# Designing a minibinder for the helical face of a WXG100 protein

A tryptophan near the N terminus marks one end of this site, and a long helical surface of leucines, isoleucines and methionines, edged with charged residues, runs away from it. The target is a WXG100 family type VII secretion target from Lachnospiraceae, possibly one domain of the protein. The structures and binding effects here all came from computation, not measurement.

Target sequence: MNDTEWMEEIIKYQSQLRIIDEEMQLLNKMLETAEGSLQEAWKGSNADLALDKLLQIKSRMKKTASAIEQVDGQLKGILQEQTTE

Starting 78-residue minibinder: SEDEDPPPGSPAGIRRRVQRTLALLRERRSEGADVLDEAIALLRAKIESSPDRDSPEGRRKLASLADKSRKSAAIRAS

The two are predicted to dock like this:
């Protein structure tokens, strides 16, 4: 793969990462609203299970977003080394 | 050995490090899409079980979730 081809691939993945981060933020807001209404509307053991699943998903979203940002930072650091001629 | 790589600071070494980092990013992208799909499924189920699923607000939320599902699917396909 030549430099032009993998630079285009980098740009594609950075764009897709931004989309994923944006959608995770929007879904997290919807989950926070659902969390509040679950505590009021869903009572009993089924509501507790649904809330637990919701909180697990929120935690996974946060961890995944952090991991994505970390890898993106690693890529940017490597590319800065590439541009010093 | 199968692990013999160019020096990490050389041009070939940098290309290898970029390729490995992109592969890891691709894996994280897939994980992100999976979590999005799980969140969408939970929210869709909540709204569809609600008496107000056919209200204007319920319809807007379901349409938004469908749009997010299409974005997730497009990312997987690319």
């Amino acid at each position: 793969m030549n430099d032009t081809e993998w630079m285009e691939e980098i740009i594609k993945y950075q764009s897709q990462l931004r989309i994923i981060d944006e959608e995770m933020q929007l879904l997290n807001k919807m989950l926070e609203t659902a969390e509040g209404s679950l505590q009021e509307a869903w009572k009993g053991s089924n509501a507790d299970l649904a809330l637990d699943k919701l909180l697990q998903i929120k935690s996974r979203m946060k961890k995944t977003a952090s991991a994505i940002e970390q890898v993106d930072g690693q890529l940017k650091g490597i590319l800065q080394e590439q541009t010093t001629e | 050995s199968e692990d013999e790589d160019p020096p990490p600071g050389s041009p070939a070494g940098i290309r290898r490090r970029v390729q490995r980092t992109l592969a890891l990013l691709r894996e994280r992208r897939s994980e992100g899409a999976d979590v999005l799909d799980e969140a969408i499924a939970l929210l869709r189920a909540k709204i569809e079980s609600s008496p107000d699923r056919d209200s204007p607000e319920g319809r807007r939320k379901l349409a938004s979730l469908a749009d997010k599902s299409r974005k997730s699917a497009a990312i997987r396909a690319s």

All mutations were in the binder. Each design was built on the best design so far, and its mutations were carried forward only if predicted binding improved.

## Around the target's Trp6 and Tyr13

Against the starting design, isoleucine 14 to lysine, arginine 15 to tyrosine and arginine 26 to lysine were predicted to leave binding about unchanged. Positions 14 and 15 lost their contacts with target Gln82 and Trp6. Lys26 still lay against target Tyr13, but without the arginine's hydrogen bond to it or salt bridge to target Glu9. Those interactions seemed dispensable.

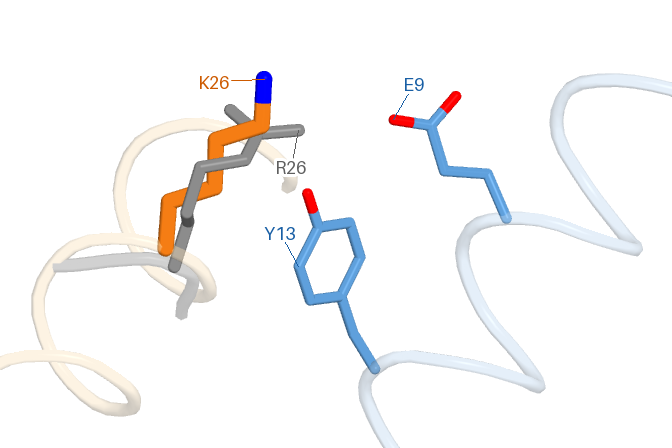
Arginine 26 to lysine near target Glu9 and Tyr13, with the old side chain gray, the new one orange and target residues blue. Dashes in these pictures mark polar contacts in a single prediction; some don't hold up in repeat predictions, and the text doesn't count them.

Swapped into the starting design, isoleucine 14 to histidine and arginine 26 to tryptophan hardly altered predicted binding. His14 hydrogen-bonded to target Gln82, which the isoleucine had simply rested against. Trp26 kept the contact with target Tyr13 but gave up the polar bonds, again suggesting that position 26 did not need its charge.

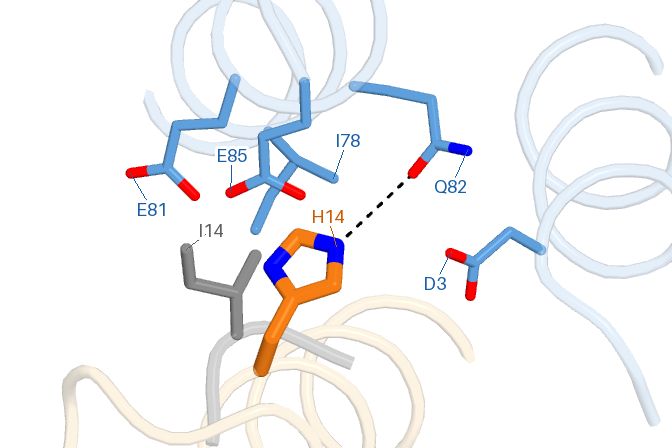
Isoleucine 14 to histidine near target Ile78, Glu81 and Gln82.

## The middle of the site and its flanks

Introduced together, alanine 33 to isoleucine and lysine 68 to arginine gave an improved predicted affinity, making this the best design so far. Ile33 grazed target Ile20, where alanine had made no steady contact. Arg68, on the binder's second helix, kept the salt bridge to target Glu23 and leaned on target Leu26 instead of Leu27. Either mutation could have been responsible.

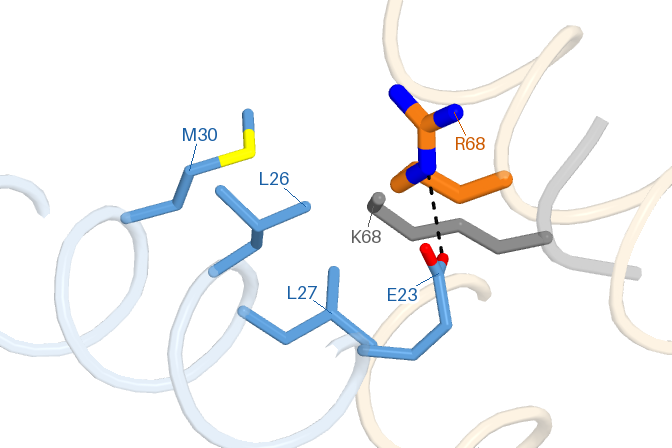
Lysine 68 to arginine beside target Glu23, Leu26 and Leu27.

Applied to that binder, isoleucine 33 to alanine and valine 35 to isoleucine were predicted to be detrimental. The light touch on target Ile20 disappeared, while Ile35 added target Ile57 to the valine's contacts with Arg60 and Met61. The cost might have come from shortening one side chain or crowding the other.

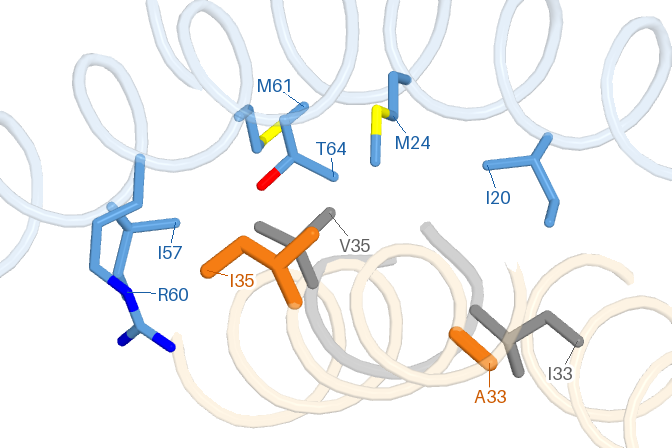
Valine 35 to isoleucine and isoleucine 33 to alanine, with target Ile20, Ile57, Arg60 and Met61.

When arginine 15 to lysine and leucine 22 to alanine were introduced, modelled binding stayed about the same. Lys15 left target Trp6 for a salt bridge with target Asp3. Ala22 lost the leucine's contacts with target Glu9 and Tyr13 but kept Ile10 and touched Trp6. Binder Leu25 also reached target Ile10, perhaps compensating for the smaller side chain.

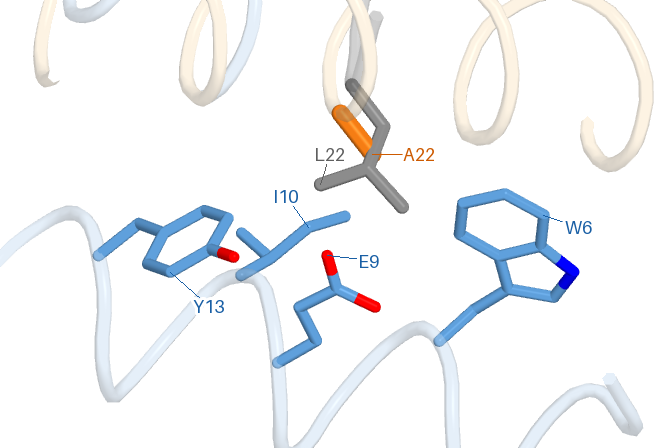
Leucine 22 to alanine among target Trp6, Glu9, Ile10 and Tyr13.

The variant with leucine 22 to lysine, leucine 24 to arginine and leucine 43 to tyrosine had a far lower predicted affinity. Lys22 traded hydrophobic contacts for a salt bridge to target Glu9, and Arg24 stayed on target Val71 while hydrogen-bonding to Gln74. Tyr43 added target Ala34 to Met30 and Leu31, as binder Lys46 lost its hold on that alanine. The new polar bonds plausibly could not repay the disturbed leucine packing.

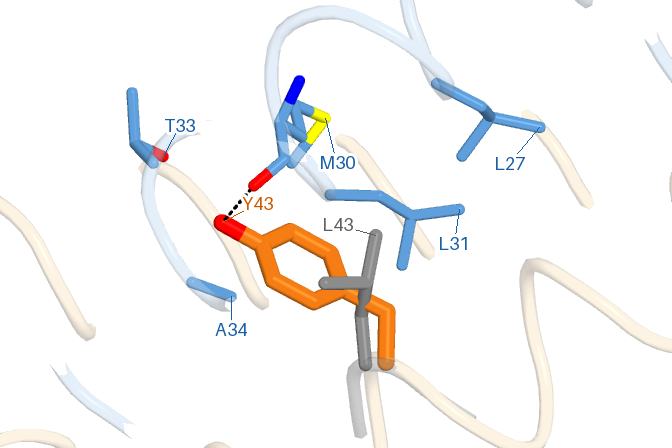
Leucine 43 to tyrosine beside target Met30, Leu31 and Ala34.

Against the best design so far, lysine 71 to leucine and serine 78 to leucine were predicted to make a poorer binder. Leu71 still touched target Glu23, but lost the salt bridge and the contact with target Ile19. Leu78 rested on target Gln16 without the hydrogen bonds that the serine residue had made to it and to Lys12. This flank appeared to prefer polar partners.

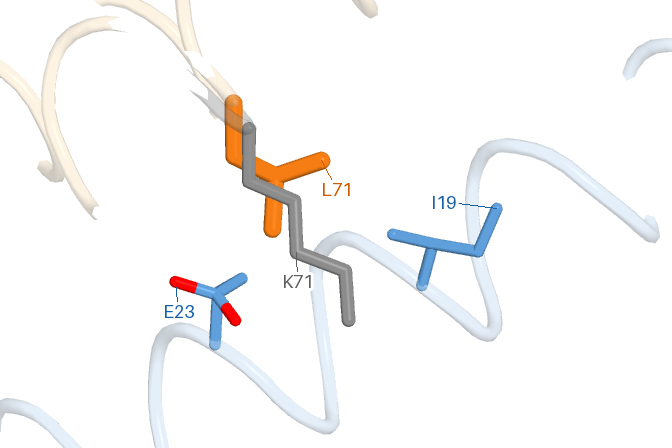
Lysine 71 to leucine near target Ile19 and Glu23.

## Along the binder's first helix

Swapping in leucine 22 to methionine and leucine 36 to glutamate severely impaired predicted binding. Leu36 had nestled among target Ile20, Glu23, Met24 and Leu27, where a carboxylate would face both hydrophobic groups and a like charge. That may explain why the binder shifted, putting Glu36 by target Leu54 and Lys58 and Met22 on target Ile68. Binder Lys71 lost its salt bridge too.

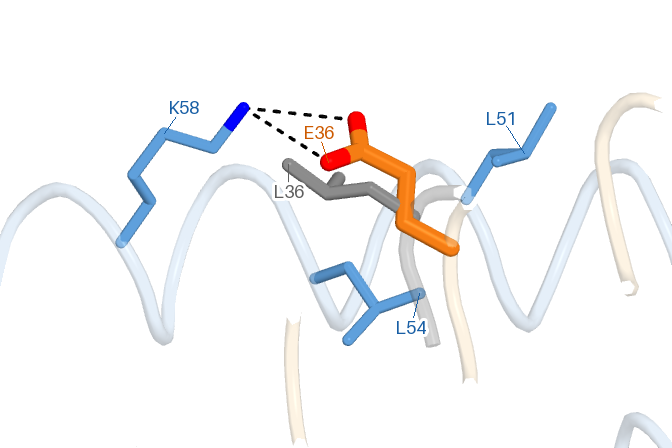
Leucine 36 to glutamate near target Leu54 and Lys58, with the old binder laid onto the new pose.

With leucine 22 to aspartate, arginine 29 to proline and leucine 43 to phenylalanine, computed affinity was badly compromised. The binder docked differently: Asp22 paired with target Arg60, Pro29 met target Thr64, and Phe43 left target Met30 and Leu31 for the Trp6 end. Charge at a hydrophobic contact, a helix-disrupting proline and a bulky ring were all possible causes.

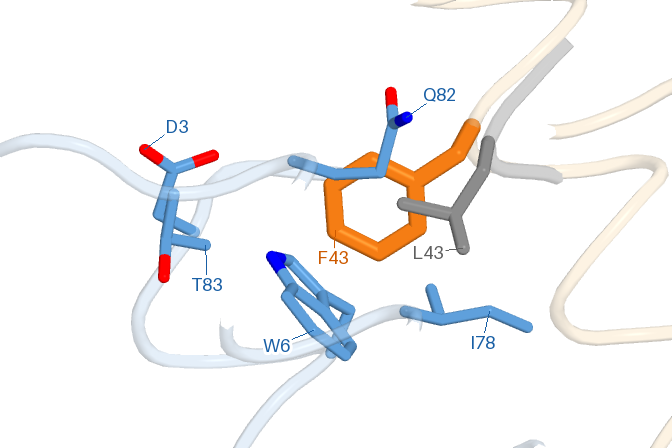
Leucine 43 to phenylalanine near target Trp6, Ile78 and Gln82, with the old binder laid onto the new pose.

Applied to the best design so far, arginine 26 to proline and isoleucine 33 to asparagine were predicted to be beneficial, and both were carried forward. Pro26 touched target Tyr13 without the salt bridge to Glu9, and Asn33 only brushed target Ile20, as the isoleucine had. Elsewhere, binder Val18 gained target Ile78 and binder Glu38 gained target Ile57, while other contacts lapsed. The contacts offered no clear explanation, but position 33 evidently did not have to be hydrophobic.

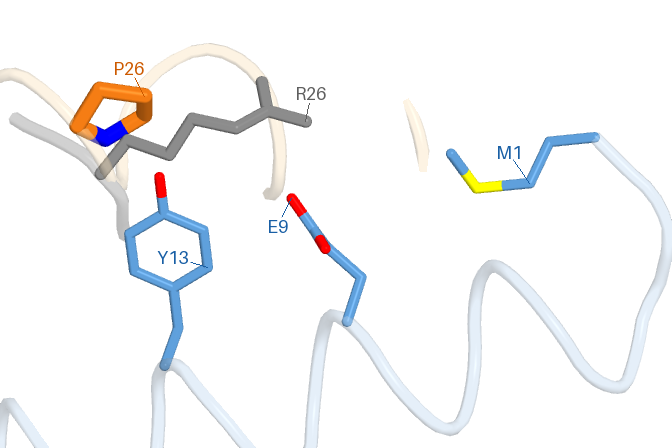
Arginine 26 to proline near target Glu9 and Tyr13.

When leucine 25 to arginine and arginine 68 to lysine went into this new binder, predicted binding barely moved. Arg25 kept target Tyr13 and exchanged Val71 and Leu75 for a salt bridge to Glu9, possibly an even trade. Lys68 preserved the salt bridge to target Glu23 and lay against Leu27 instead of Leu26.

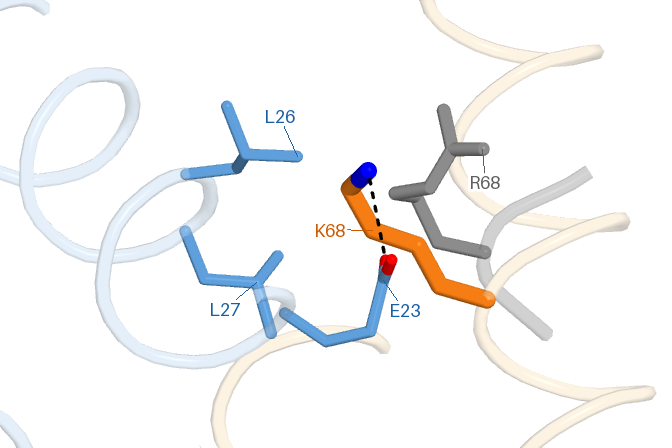
Arginine 68 to lysine beside target Glu23, Leu26 and Leu27.

A variant carrying valine 18 to isoleucine, valine 35 to leucine and leucine 43 to isoleucine showed much lower computed affinity. Ile18 kept target Ile78 but exchanged Trp6 for Ile10, and Leu35 kept target Arg60 and Met61 but exchanged Met24 for Thr64. Ile43 retained target Met30 and Leu31. Such modest differences did not explain the drop, though side-chain shape may have mattered.

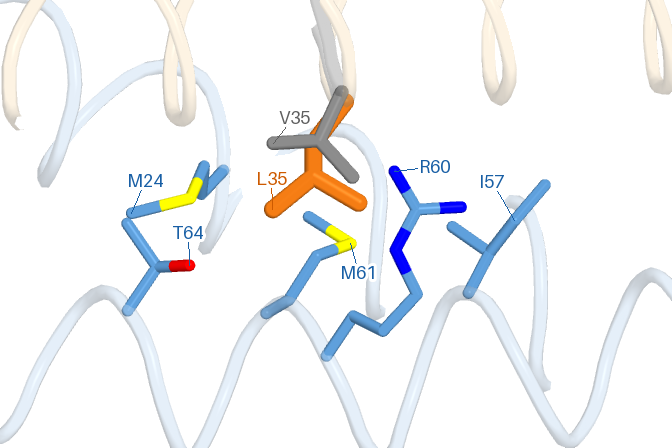
Valine 35 to leucine among target Met24, Arg60, Met61 and Thr64.

Compared with the best design so far, isoleucine 14 to valine, asparagine 33 to histidine and lysine 61 to arginine were predicted to give a much poorer binder. Val14 met target Trp6 instead of skimming Ile78, Glu81 and Gln82, and His33 sat more firmly on target Ile20. Neither residue at position 61 made steady contact. Binder Arg29 lost target Tyr13 and binder Glu38 lost target Ile57, but no cause stood out.

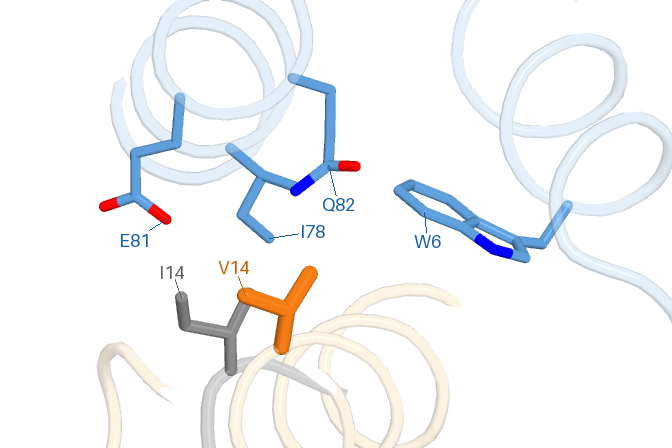
Isoleucine 14 to valine near target Trp6, Ile78, Glu81 and Gln82.

Swapped in together, leucine 25 to alanine and valine 35 to isoleucine had little effect on modelled binding. Ala25 kept only target Tyr13, which binder Leu22 now touched as well. Ile35 again reached target Ile57, this time leaving Met24. Its tolerance here hinted that the earlier loss with Ile35 owed more to Ala33, although the backgrounds differed.

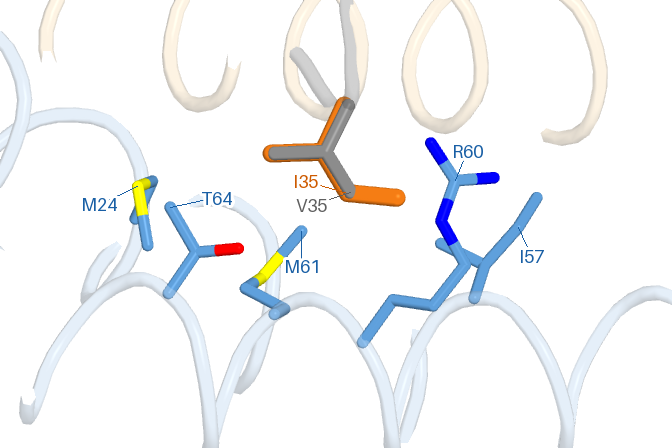
Valine 35 to isoleucine among target Met24, Ile57, Arg60 and Met61.

## Around the target's Leu27, Met30 and Leu31

Introducing threonine 21 to valine, isoleucine 40 to valine and leucine 43 to phenylalanine sharply reduced predicted affinity. Val21 added target Gln74 to Leu75, Val40 stayed on target Leu27, and Phe43 stayed on target Met30 and Leu31. However, binder Lys46, Leu65 and Arg68 lost target Ala34, Met30 and Leu26, respectively. The larger ring may have pushed these neighbors away.

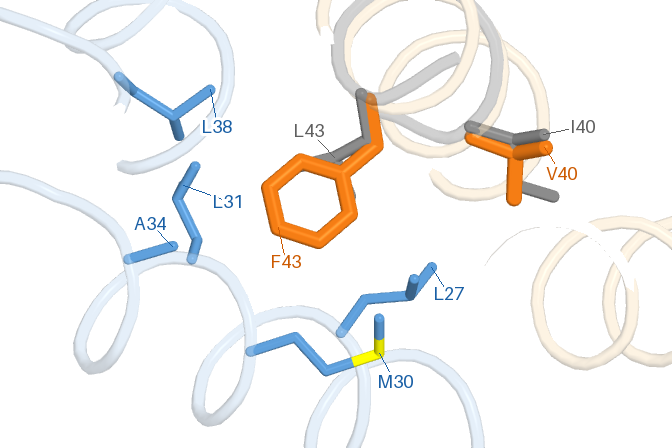
Leucine 43 to phenylalanine and isoleucine 40 to valine, with target Leu27, Met30 and Leu31.

Applied to the same parent, arginine 29 to aspartate and leucine 43 to methionine were predicted to be highly detrimental. No reliable binding arrangement emerged, so the new contacts were unknown. Arg29 had lain along target Tyr13 and hydrogen-bonded to Gln16, a reach that aspartate lacks, and flexible methionine might have fitted target Met30 and Leu31 less well than leucine.

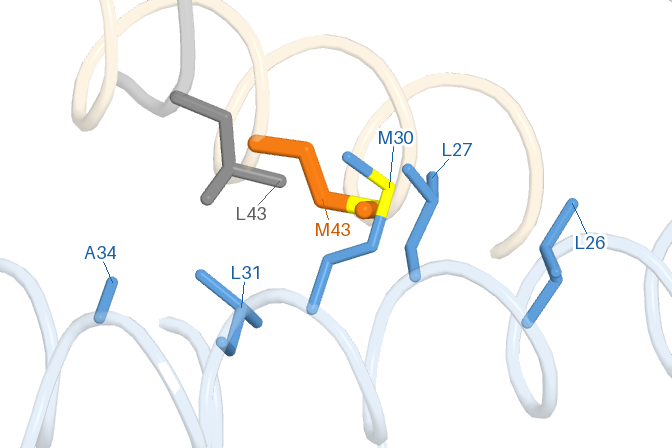
Leucine 43 to methionine near target Met30 and Leu31, with the variant laid onto the earlier design's pose.

## The charged edges and the patch around the target's Ile20

Once arginine 17 to tyrosine and arginine 68 to glutamine were introduced, modelled binding weakened greatly. The salt bridges to target Glu81 and Glu23 at those positions were gone, and the binder slid, bringing Tyr17 to target Val71 and Gln68 to target Met30. These charge pairs probably helped hold the helices in register, though their separate roles were unresolved.

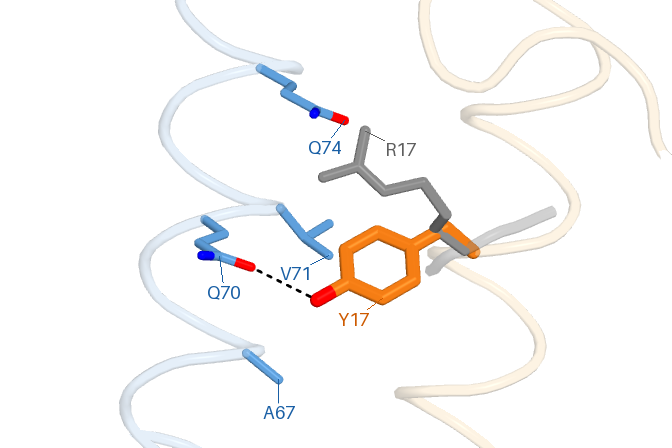
Arginine 17 to tyrosine near target Val71 and Gln74, with the old binder laid onto the new pose.

For the variant with arginine 28 to glutamate and isoleucine 75 to tyrosine, predicted affinity was far lower. Glu28 kept the contact with target Ala67 despite the reversed charge. Tyr75 stayed on target Gln16 and Ile20 and hydrogen-bonded to the Gln16 backbone, but lost Ile19. Binder Pro26 and Arg29 both left target Tyr13, so the ring or the new charge may have unsettled the nearby packing.

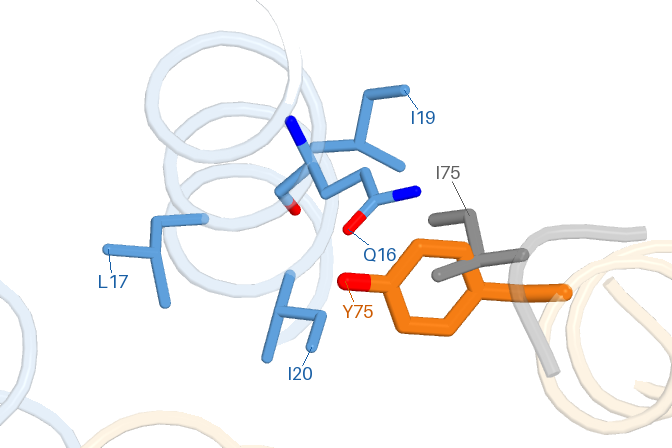
Isoleucine 75 to tyrosine beside target Gln16, Ile19 and Ile20.

Against the best design so far, isoleucine 14 to serine, leucine 36 to methionine and arginine 68 to lysine were predicted to make a better binder, and were kept. Ser14 gave up the isoleucine's faint contacts around target Ile78. Met36 held target Ile20, Glu23 and Leu27 but not Met24, while Lys68 kept its salt bridge to target Glu23 and moved from Leu26 to Leu27. Methionine may have settled more comfortably into this patch, but its effect was never isolated.

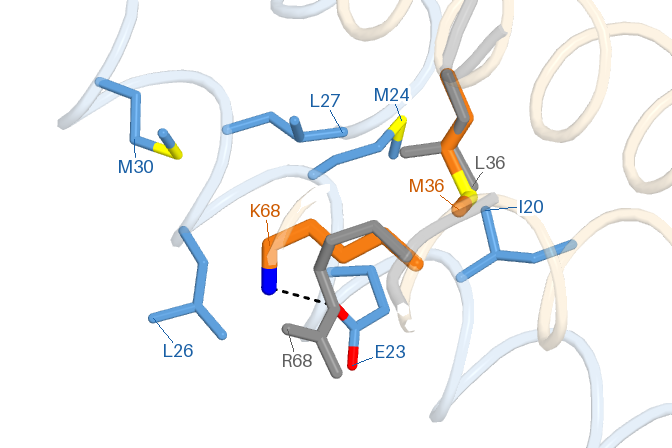
Leucine 36 to methionine and arginine 68 to lysine, with target Ile20, Glu23, Met24, Leu26 and Leu27.

## The interface as a whole

That design was the best overall, with a confidently modelled interface and far better predicted binding than the start. It differed from the start by isoleucine 14 to serine, arginine 26 to proline, alanine 33 to asparagine and leucine 36 to methionine.

Final sequence: SEDEDPPPGSPAGSRRRVQRTLALLPERRSEGNDVMDEAIALLRAKIESSPDRDSPEGRRKLASLADKSRKSAAIRAS

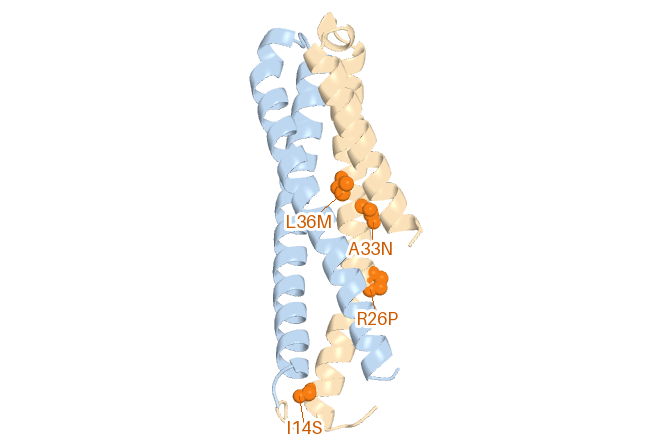
The final complex, with the target pale blue, the binder pale orange and side chains that differ from the start shown as orange spheres.

Since mutations always came in groups, preferences at single positions remained inferences. The predictions favored a hydrophobic stripe on the binder's first helix: Val18 and Leu22 by target Trp6, valine or isoleucine at 35 by target Met61, methionine or leucine at 36 with Ile40 by target Leu27, and Leu43 on target Met30 and Leu31. Every design that replaced Leu43 fared far worse. On the second helix, they favored Ile75 against target Ile19 and Ile20.

Along the edges, they favored binder Arg17 opposite target Glu81, lysine or arginine at 68 and Lys71 opposite target Glu23, and Arg29 and Ser78 hydrogen-bonding to target Gln16. Binder positions 15, 25 and 26 accepted varied side chains, and small polar residues served at 14 and 33. The changes to avoid, on these predictions, were acids at binder positions 22, 29 and 36, aromatic rings at 43 and 75, and loss of the positive charges facing the target's Glu23 and Glu81.